# Shaping a minibinder against an E2 ubiquitin-conjugating enzyme

The surface to be covered is a helix at the very start of the target chain and the loops beside it, where exposed hydrophobic side chains lie among charged ones. The target is an N-terminal E2 ubiquitin-conjugating enzyme from Protostomia, possibly one domain of a larger protein, and the binder is a helical minibinder of 90 residues.

Target sequence: MCKVIKKRLQKELMSLIKEPPPGVTVDAESVSQNLSQWIVNIDGVEGTLYEGEHFQLSFKFNNRYPFDSPEVVFIGPNIPIHPHIYSNGHICLSILTDDWSPALSVQSVCLSISSMLSSCREKKRPPDNTIYVKTCKKNPKETKWWYHDDSV

Starting binder sequence: QSRRSRRARRDLFRALKELFREFFRELRLINGNNAFGQGLDDFFDDFEEDIDSLTERDFRSFLENIQEFLQRFRRRRRARRRRARRSKRQ

Predicted complex (target, then binder):
């Protein structure tokens, strides 16, 4: 990992610890040992369908970060049931692929994911969940998403 | 690395920063002092602090990453337009 990328990720780690989005915490010990992979805890916000639920995100950064997006997936035993979250933890969110830019950050992604969860009105999997999980690539960045509102 | 070389790096960097700002302004992602525009400025300002300390290889790698990002974005935009036209065809 080059010095520029490392310096950027260290600043992002400090910012996330100092000013976390609601319900967001980082596993500081894990990140300190490996800046190329972060485990981030996301708690469901009070008053939402996910209140009292606890989730984990895995962020993986390659040598082209922040020009390439992080690989972001839910991991662990509790993957949220949501119309844009697949049962294997893959996330249909445009800022993780087509809309990524160096102006975004781990904090921005966490805020967007928390907002996506908080706006949910019905817990269900995407309609194509079964076929997607059987046929998808391990790296969700290689998936061409139609983002469910583009299905005209 | 010479003073002329360091000045050339800074001039090129500032030109790229303005190219990025104009590009995202046209996409309406930058609007006044919004959070996206501030995040972009912070990214470039942080890199500018370190520009003189980069090896020639690291600086060239940074430029290549910028070029590849812009090319990928144009490809994604072009592909999105083709899908939209095809989905409207009967």
């Amino acid at each position: 990992m080059c010095k520029v990328i490392k310096k950027r990720l260290q600043k992002e780690l400090m910012s996330l610890i100092k000013e976390p989005p609601p319900g967001v915490t980082v596993d500081a010990e894990s990140v300190s040992q490996n800046l190329s992979q972060w485990i981030v805890n996301i708690d469901g916000v009070e008053g939402t369908l996910y209140e009292g639920e606890h989730f984990q995100l895995s962020f993986k950064f390659n040598n082209r970060y922040p020009f390439d997006s992080p690989e972001v997936v839910f991991i662990g035993p509790n993957i949220p049931i949501h119309p844009h979250i697949y049962s294997n933890g893959h996330i249909c969110l445009s800022i993780l692929t087509d809309d990524w830019s160096p102006a975004l950050s781990v904090q921005s992604v966490c805020l967007s994911i928390s907002s996506m969860l908080s706006s949910c009105r019905e817990k269900k999997r995407p309609p194509d969940n079964t076929i997607y999980v059987k046929t998808c690539k391990k790296n969700p960045k290689e998936t061409k998403w139609w983002y469910h509102d583009d299905s005209v | 690395q010479s003073r002329r070389s360091r000045r050339a790096r800074r001039d090129l960097f500032r030109a790229l920063k303005e190219l990025f700002r104009e590009f995202f302004r046209e996409l309406r992602l930058i609007n006044g002092n919004n959070a996206f525009g501030q995040g972009l400025d912070d990214f470039f300002d942080d890199f500018e602090e370190d520009i003189d300390s980069l090896t020639e290889r690291d600086f060239r790698s940074f430029l290549e990453n910028i070029q590849e990002f812009l090319q990928r974005f144009r490809r994604r935009r072009r592909a999105r337009r083709r899908r939209a036209r095809r989905s409207k065809r009967q």

At the outset, the binder's second helix lies across the target's Val4, Lys7 and Lys11 and reaches the loops around Phe67 and Pro102. Its third helix also covers target Phe67 and offers arginines to target Asp68, Asp98 and Asp99.

Every structure here is computed, and every effect on binding is a judgment drawn from those models, with nothing measured. Each variant is built on the best design so far, called the reference. Edited positions always belong to the binder.

## 1. Gly37 to Phe

How should the Gly37 to Phe variant rank against the reference in binding the target? Below it, by prediction. Gly37 sits in a binder loop with no steady target contact, and with Phe there the complex cannot be modelled confidently. Contacts do not explain this, though the loop may need a backbone shape that glycine adopts easily.

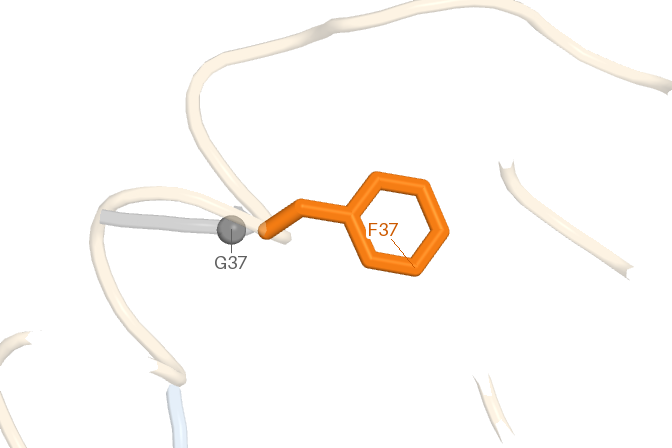
Gly37 to Phe, with no target residue near enough to draw; in the close-ups, old side chains are gray, new ones orange and target residues blue. Only one of the repeated predictions is pictured each time, with dashes for its possible hydrogen bonds; some don't hold up in repeat predictions, and the text doesn't count them.

## 2. Phe47 to Ile, Asp50 to Met

Is binding diminished when Phe47 becomes Ile and Asp50 becomes Met? No, it is predicted to improve. Both lie in the second helix. Ile47 keeps the contact with target Val4, while Met50 trades a salt bridge with target Lys7 for packing against Val4 and Lys7, and the binder shifts. Methionine plausibly suits a valine and the hydrocarbon stem of a lysine, but either edit could be responsible. Both enter the reference.

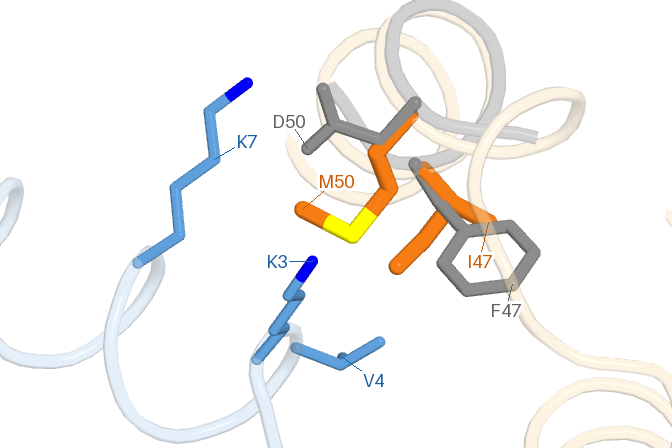
Phe47 to Ile and Asp50 to Met, with target Lys3, Val4 and Lys7.

## 3. Arg83 to Phe, Gln90 to Arg

Does changing Arg83 to Phe and Gln90 to Arg cost us anything? Yes, some predicted binding is lost. Arg83, in the third helix, pairs with target Asp98 and rests against Trp145 and Trp146, while Gln90 at the binder's tip only grazes the target. Neither replacement holds a steady contact, and binder Arg77 loses its salt bridge to target Asp99. This end of the helix may be loosening.

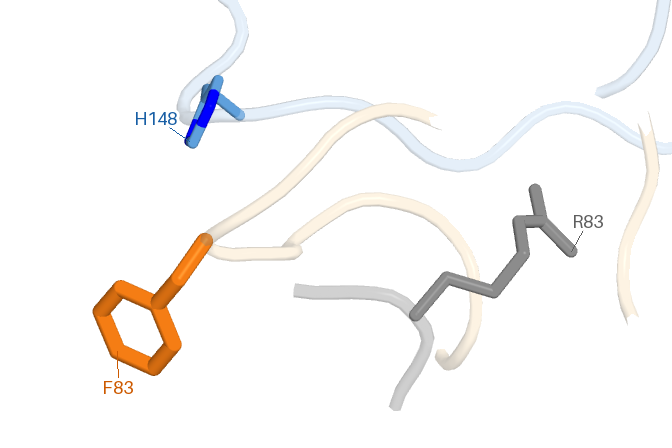
Arg83 to Phe near target His148, with the old binder laid onto the new pose.

## 4. Asp46 to Asn, Glu49 to Gly, Phe62 to Tyr

Can you tell whether Asp46 to Asn, Glu49 to Gly and Phe62 to Tyr compromise binding? They do, severely, in the prediction. In the reference, Asp46 and Glu49 on the second helix pair with target Lys11 and Lys7, and Phe62 on the third lies against target Phe67. The variant has no reliable pose. Lost charges, a helix-weakening glycine and a hydroxyl in a hydrophobic contact are all possible causes.

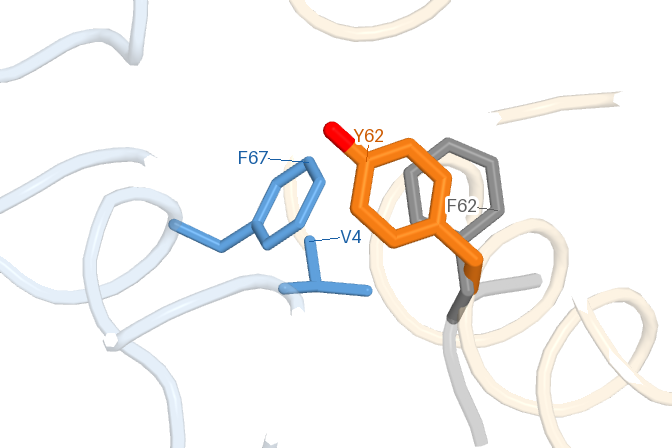
Phe62 to Tyr, with target Val4 and Phe67.

## 5. Lys88 to Gly

Where does Lys88 to Gly rank? Its computed binding falls below the reference. Lys88, late in the third helix, merely brushes target Trp145, and glycine makes no steady contact. So small a loss explains little. Glycine may fray the helix, and farther back binder Phe73 does leave target Asp99.

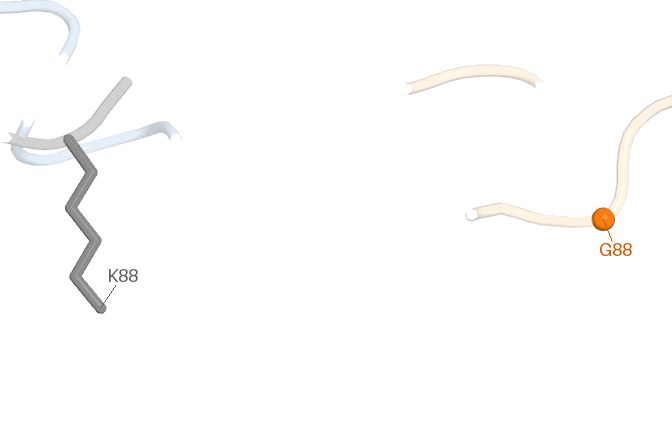
Lys88 to Gly, with the old binder laid onto the new pose and no target residue near enough to draw.

## 6. Phe73 to Tyr, Arg89 to Tyr

Is binding diminished with Phe73 to Tyr and Arg89 to Tyr? Yes, the model has it weaker. Both are third-helix positions. Phe73 lies against target Asp99 and Trp100, which Tyr73 no longer holds. Arg89 hardly reaches target Asp128, whereas Tyr89 settles on target Leu93 and Met116 as the pose moves. The new packing at the tip apparently fails to offset changes elsewhere.

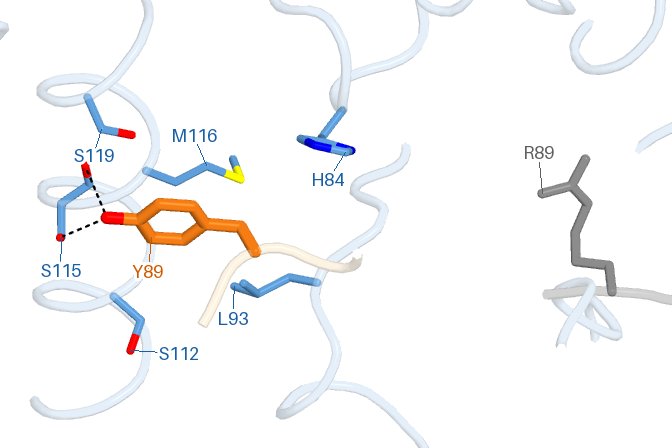
Arg89 to Tyr near target His84, Leu93 and Met116, with the old binder laid onto the new pose.

## 7. Leu40 to Phe, Glu68 to Gln, Arg80 to His

Do Leu40 to Phe, Glu68 to Gln and Arg80 to His cost us binding? Yes, the predicted loss is large. In the reference, second-helix Leu40 rests on target Ala103. On the third helix, Glu68 grazes target Arg64, and Arg80 lies along target Asp98 and pairs with Asp99. No dependable pose emerges for the variant. Phenylalanine may crowd the alanine, and the shorter, mostly neutral histidine is a poor substitute in a salt bridge, but the effects cannot be separated.

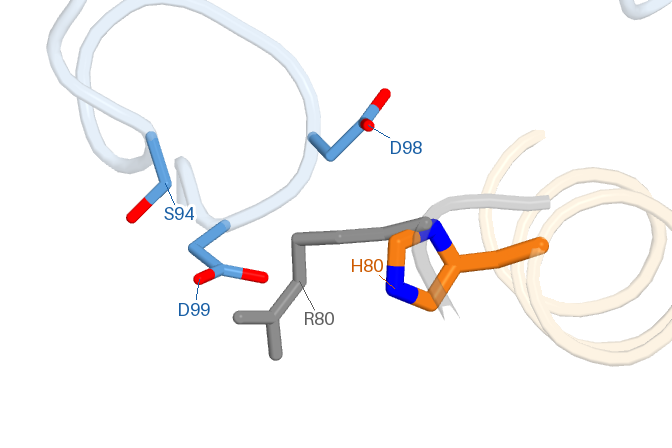
Arg80 to His, with target Ser94, Asp98 and Asp99.

## 8. Gly39 to Val, Arg89 to Met, Gln90 to Trp

Would you say Gly39 to Val, Arg89 to Met and Gln90 to Trp compromise binding? No, predicted binding is intact, though no better. All three original residues only skim the target. Val39, in the second helix, now packs against target Ala103. At the tip, Met89 and Trp90 gather around target Leu93, and Trp90 forms backbone hydrogen bonds with target Cys92 and Ser94. Yet the binder shifts, and its Phe43 leaves target Pro102. Added contacts need not bring a net gain, and the reference stands.

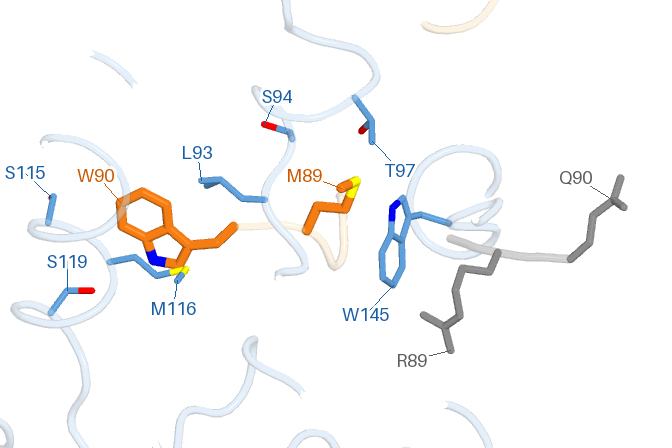
Arg89 to Met and Gln90 to Trp near target Leu93, Ser94, Met116 and Trp145, with the old binder laid onto the new pose.

## 9. Arg72 to Phe, Arg77 to Met

How should we rank the variant with Arg72 to Phe and Arg77 to Met? Far below the reference in predicted binding. These third-helix arginines form salt bridges with target Asp68 and Asp99, respectively, and without them the binder's placement is uncertain. Although Arg72 also sits near the like charge of target Arg64, these acidic loops seem to prefer positive partners to hydrophobic ones.

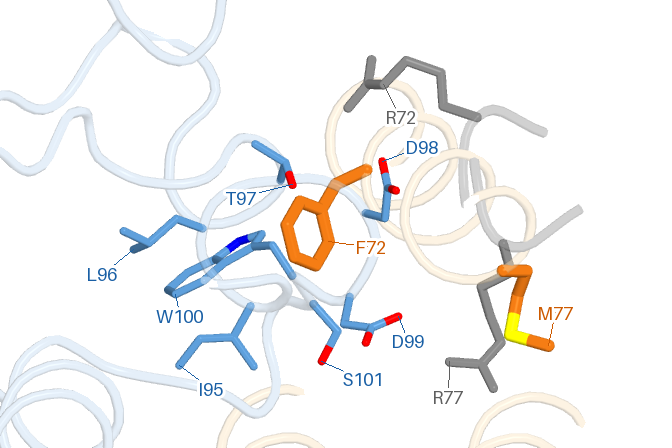
Arg72 to Phe and Arg77 to Met near target Asp98, Asp99 and Trp100, with the variant laid onto the earlier pose.

## 10. Leu40 to Val, Asp46 to Glu, Glu68 to Asn

Is binding diminished by Leu40 to Val, Asp46 to Glu and Glu68 to Asn? Yes, it is expected to weaken. Val40 still meets target Ala103, Glu46 still pairs with target Lys11, and Asn68 gives up only a faint touch on target Arg64. The pose moves, and binder Phe36 leaves target Ser101. The contacts offer no clear cause, though side-chain length may matter even when the chemistry is conserved.

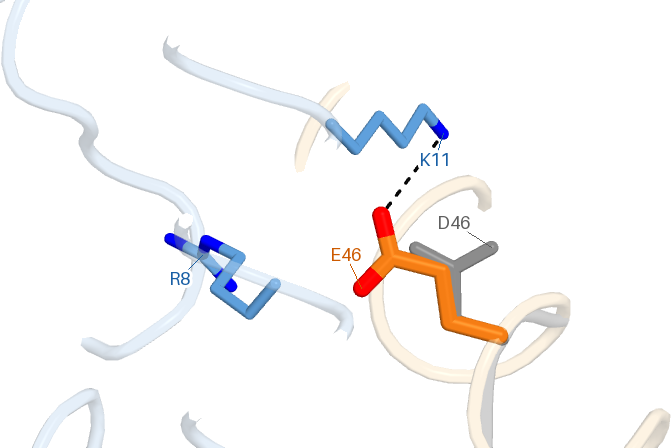
Asp46 to Glu, with target Arg8 and Lys11.

## 11. Asp58 to Glu, Arg83 to Leu

Is there a cost to Asp58 to Glu with Arg83 to Leu? No, modelled binding holds about level. Position 58, early in the third helix, moves its light touch from target Cys2 to Lys3. Leu83 gives up the arginine's salt bridge with target Asp98 and its tryptophan contacts, but packs against target Tyr147. That salt bridge therefore looks dispensable, perhaps because leucine finds another partner where Phe83 finds none. Neither edit is kept.

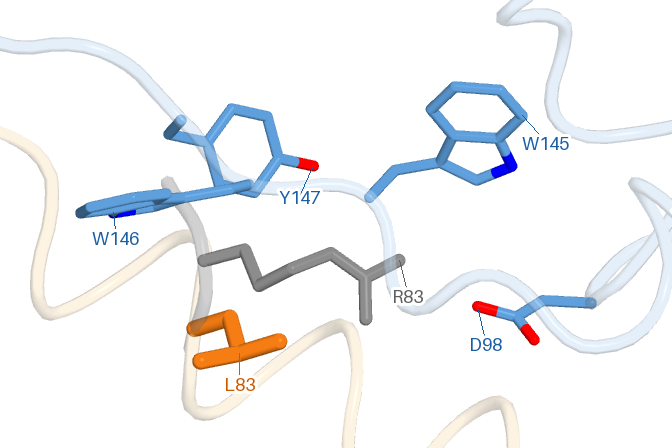
Arg83 to Leu, with target Asp98, Trp145, Trp146 and Tyr147.

## 12. Gly39 to Ile

Can you tell whether Gly39 to Ile compromises binding? No, the prediction is about the same. Glycine scarcely meets target Ala103, whereas isoleucine reaches target Arg8. As the binder shifts, its Leu40 gains target Pro102 and its Phe43 loses it. There seems to be room for a branched side chain, but no benefit here, and the edit is dropped.

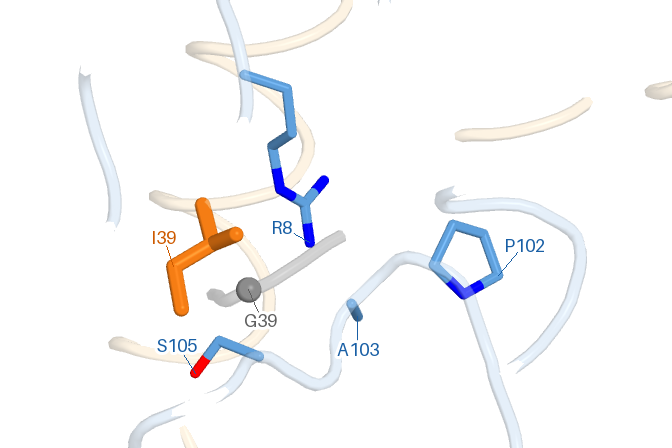
Gly39 to Ile, with target Arg8, Pro102, Ala103 and Ser105.

## 13. Ser87 to Leu

Where should Ser87 to Leu be ranked? Level with the reference, as computed. Serine, late in the third helix, brushes target Trp145, and leucine lies against Trp146. Leucine suits an aromatic neighbour, but this contact is probably too peripheral to matter. The reference is unchanged.

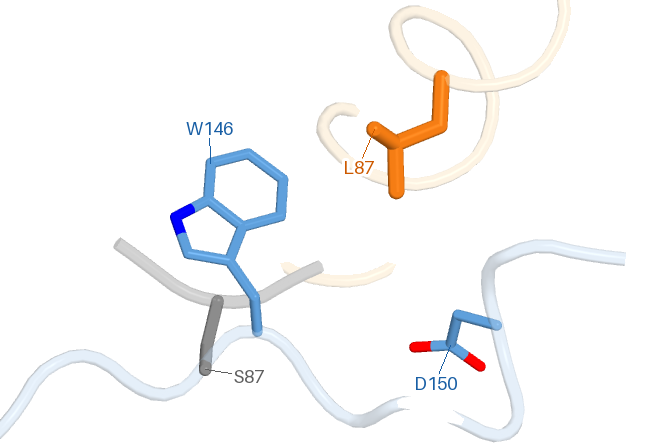
Ser87 to Leu near target Trp146 and Asp150, with the old binder laid onto the new pose.

## 14. Phe36 to Tyr, Ile47 to Leu

Is binding diminished with Phe36 to Tyr and Ile47 to Leu? Yes, the prediction is weaker. Phe36, in a binder loop, covers target Ser101 and Ala103, while Tyr36 only skims Ala103. Leu47 keeps the contact with target Val4. The binder shifts and its Arg72 loses the salt bridge to target Asp68, which may contribute, though either edit could drive the movement.

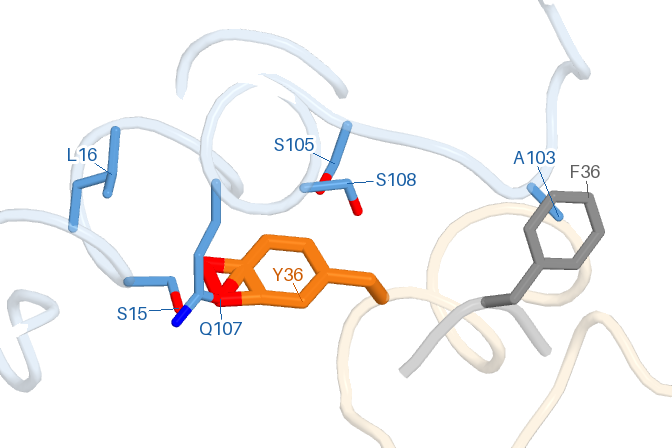
Phe36 to Tyr near target Ala103, Ser105 and Gln107, with the old binder laid onto the new pose.

## 15. Ile66 to Phe

Does Ile66 to Phe cost us anything? No, it gains predicted binding. Both side chains pack from the third helix against target Phe67, but a ring plausibly offers that aromatic residue a broader surface. The binder resettles: its Leu40 reaches target Pro102 and its Phe43 reaches target Val4 and Ile5, while its Phe36 comes away from target Ser101 and Ala103. This edit comes alone, so it earns the credit, and it joins the reference.

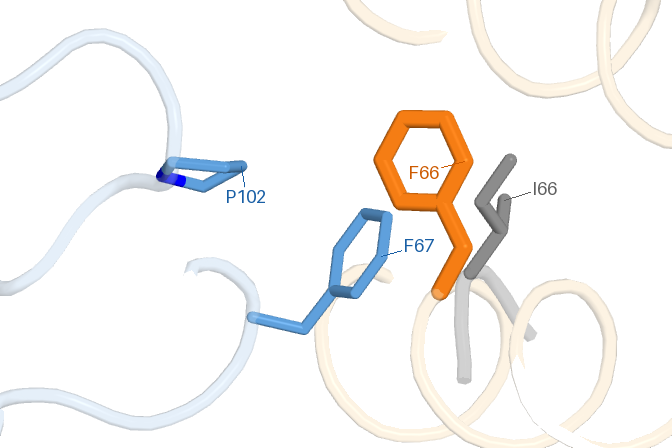
Ile66 to Phe, with target Phe67 and Pro102.

## 16. Ala8 to Ile

Would you expect Ala8 to Ile to compromise binding? No, computed binding stays about level. Neither side chain makes steady target contact from this first-helix position. Binder Phe36 regains target Ala103 without evident benefit, and the edit is not kept.

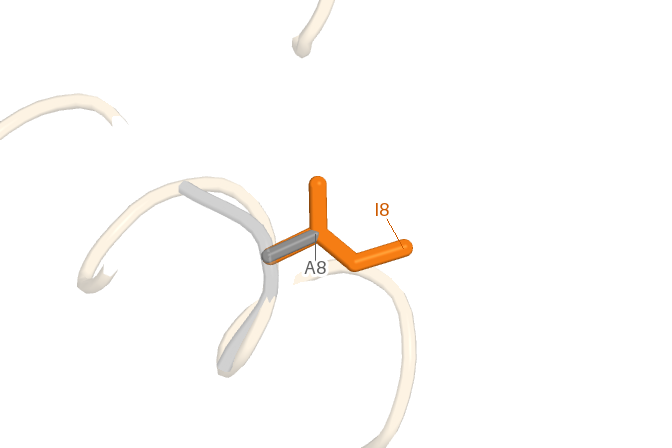
Ala8 to Ile, with no target residue near enough to draw.

## 17. Phe36 to Asp, Gly39 to Val, Glu64 to Arg

How does the variant with Phe36 to Asp, Gly39 to Val and Glu64 to Arg rank? Above the reference in predicted binding. Phe36 now only grazes target Ala103, as does Asp36, so the swap may remove an underused hydrophobic group. Val39 extends glycine's faint touch on target Arg8 to Pro102, Ala103 and Leu104. Third-helix position 64 has no steady target contact before or after. Elsewhere, binder Leu40 gains target Ala103 and binder Phe62 gains target Phe67. Closer packing may explain the gain, but no single edit can be credited. All three are kept.

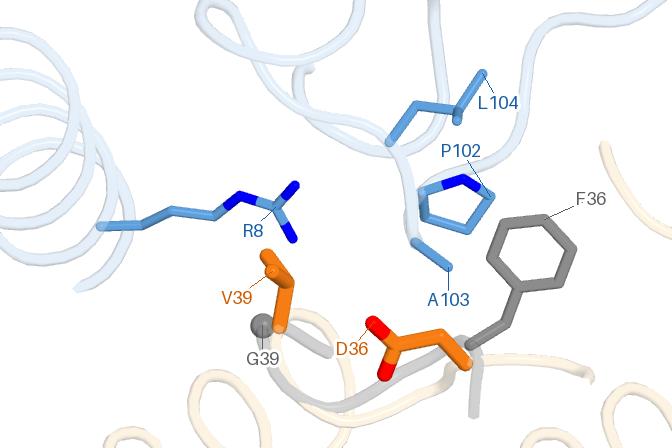
Phe36 to Asp and Gly39 to Val, with target Arg8, Pro102, Ala103 and Leu104.

## What this target wants from a binder

The best design is that last variant, which differs from the start by Asp36, Val39, Ile47, Met50, Arg64 and Phe66. Its interface is modelled confidently, and its predicted binding is far better than the starting binder's.

Final binder sequence: QSRRSRRARRDLFRALKELFREFFRELRLINGNNADGQVLDDFFDDIEEMIDSLTERDFRSFLRNFQEFLQRFRRRRRARRRRARRSKRQ

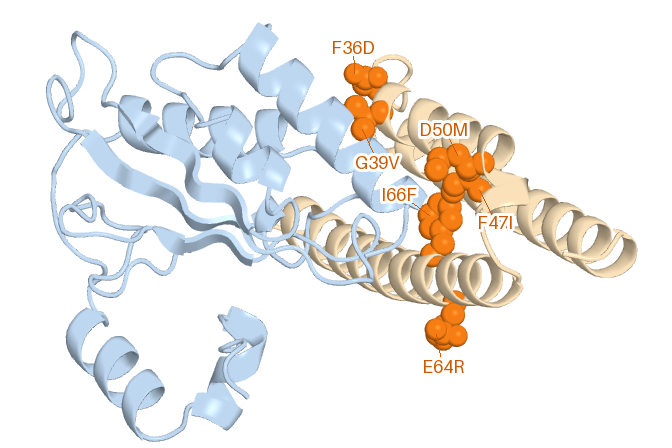
The whole final complex, with the target pale blue, the binder pale orange and side chains that differ from the start as orange spheres.

The predictions favor a hydrophobic centre. Binder Phe43, Phe62 and Phe66 surround target Phe67, and an aromatic ring at binder position 66 is the one gain traced to a single edit. Binder Ile47, Met50 and Leu54 cover target Val4 with aliphatic side chains, while binder Leu40 and Phe69 flank target Pro102.

Around that centre, they favor complementary charges: acidic binder Asp46 and Glu49 facing the target's Lys7 and Lys11, and binder Arg72, Arg76 and Arg80 facing the target's Asp68, Asp98 and Asp99.

They argue against stripping away those charges, since the largest predicted losses all involve such edits, albeit in combination with others. They also disfavor Phe at binder position 37 and Gly at 88, and every variant that turns an interface phenylalanine into tyrosine fares worse, though none isolates that change. Extra hydrophobic contacts at the binder's far tip bring no predicted gain, so the better prospect is a closer fit around the target's Val4, Phe67 and Pro102.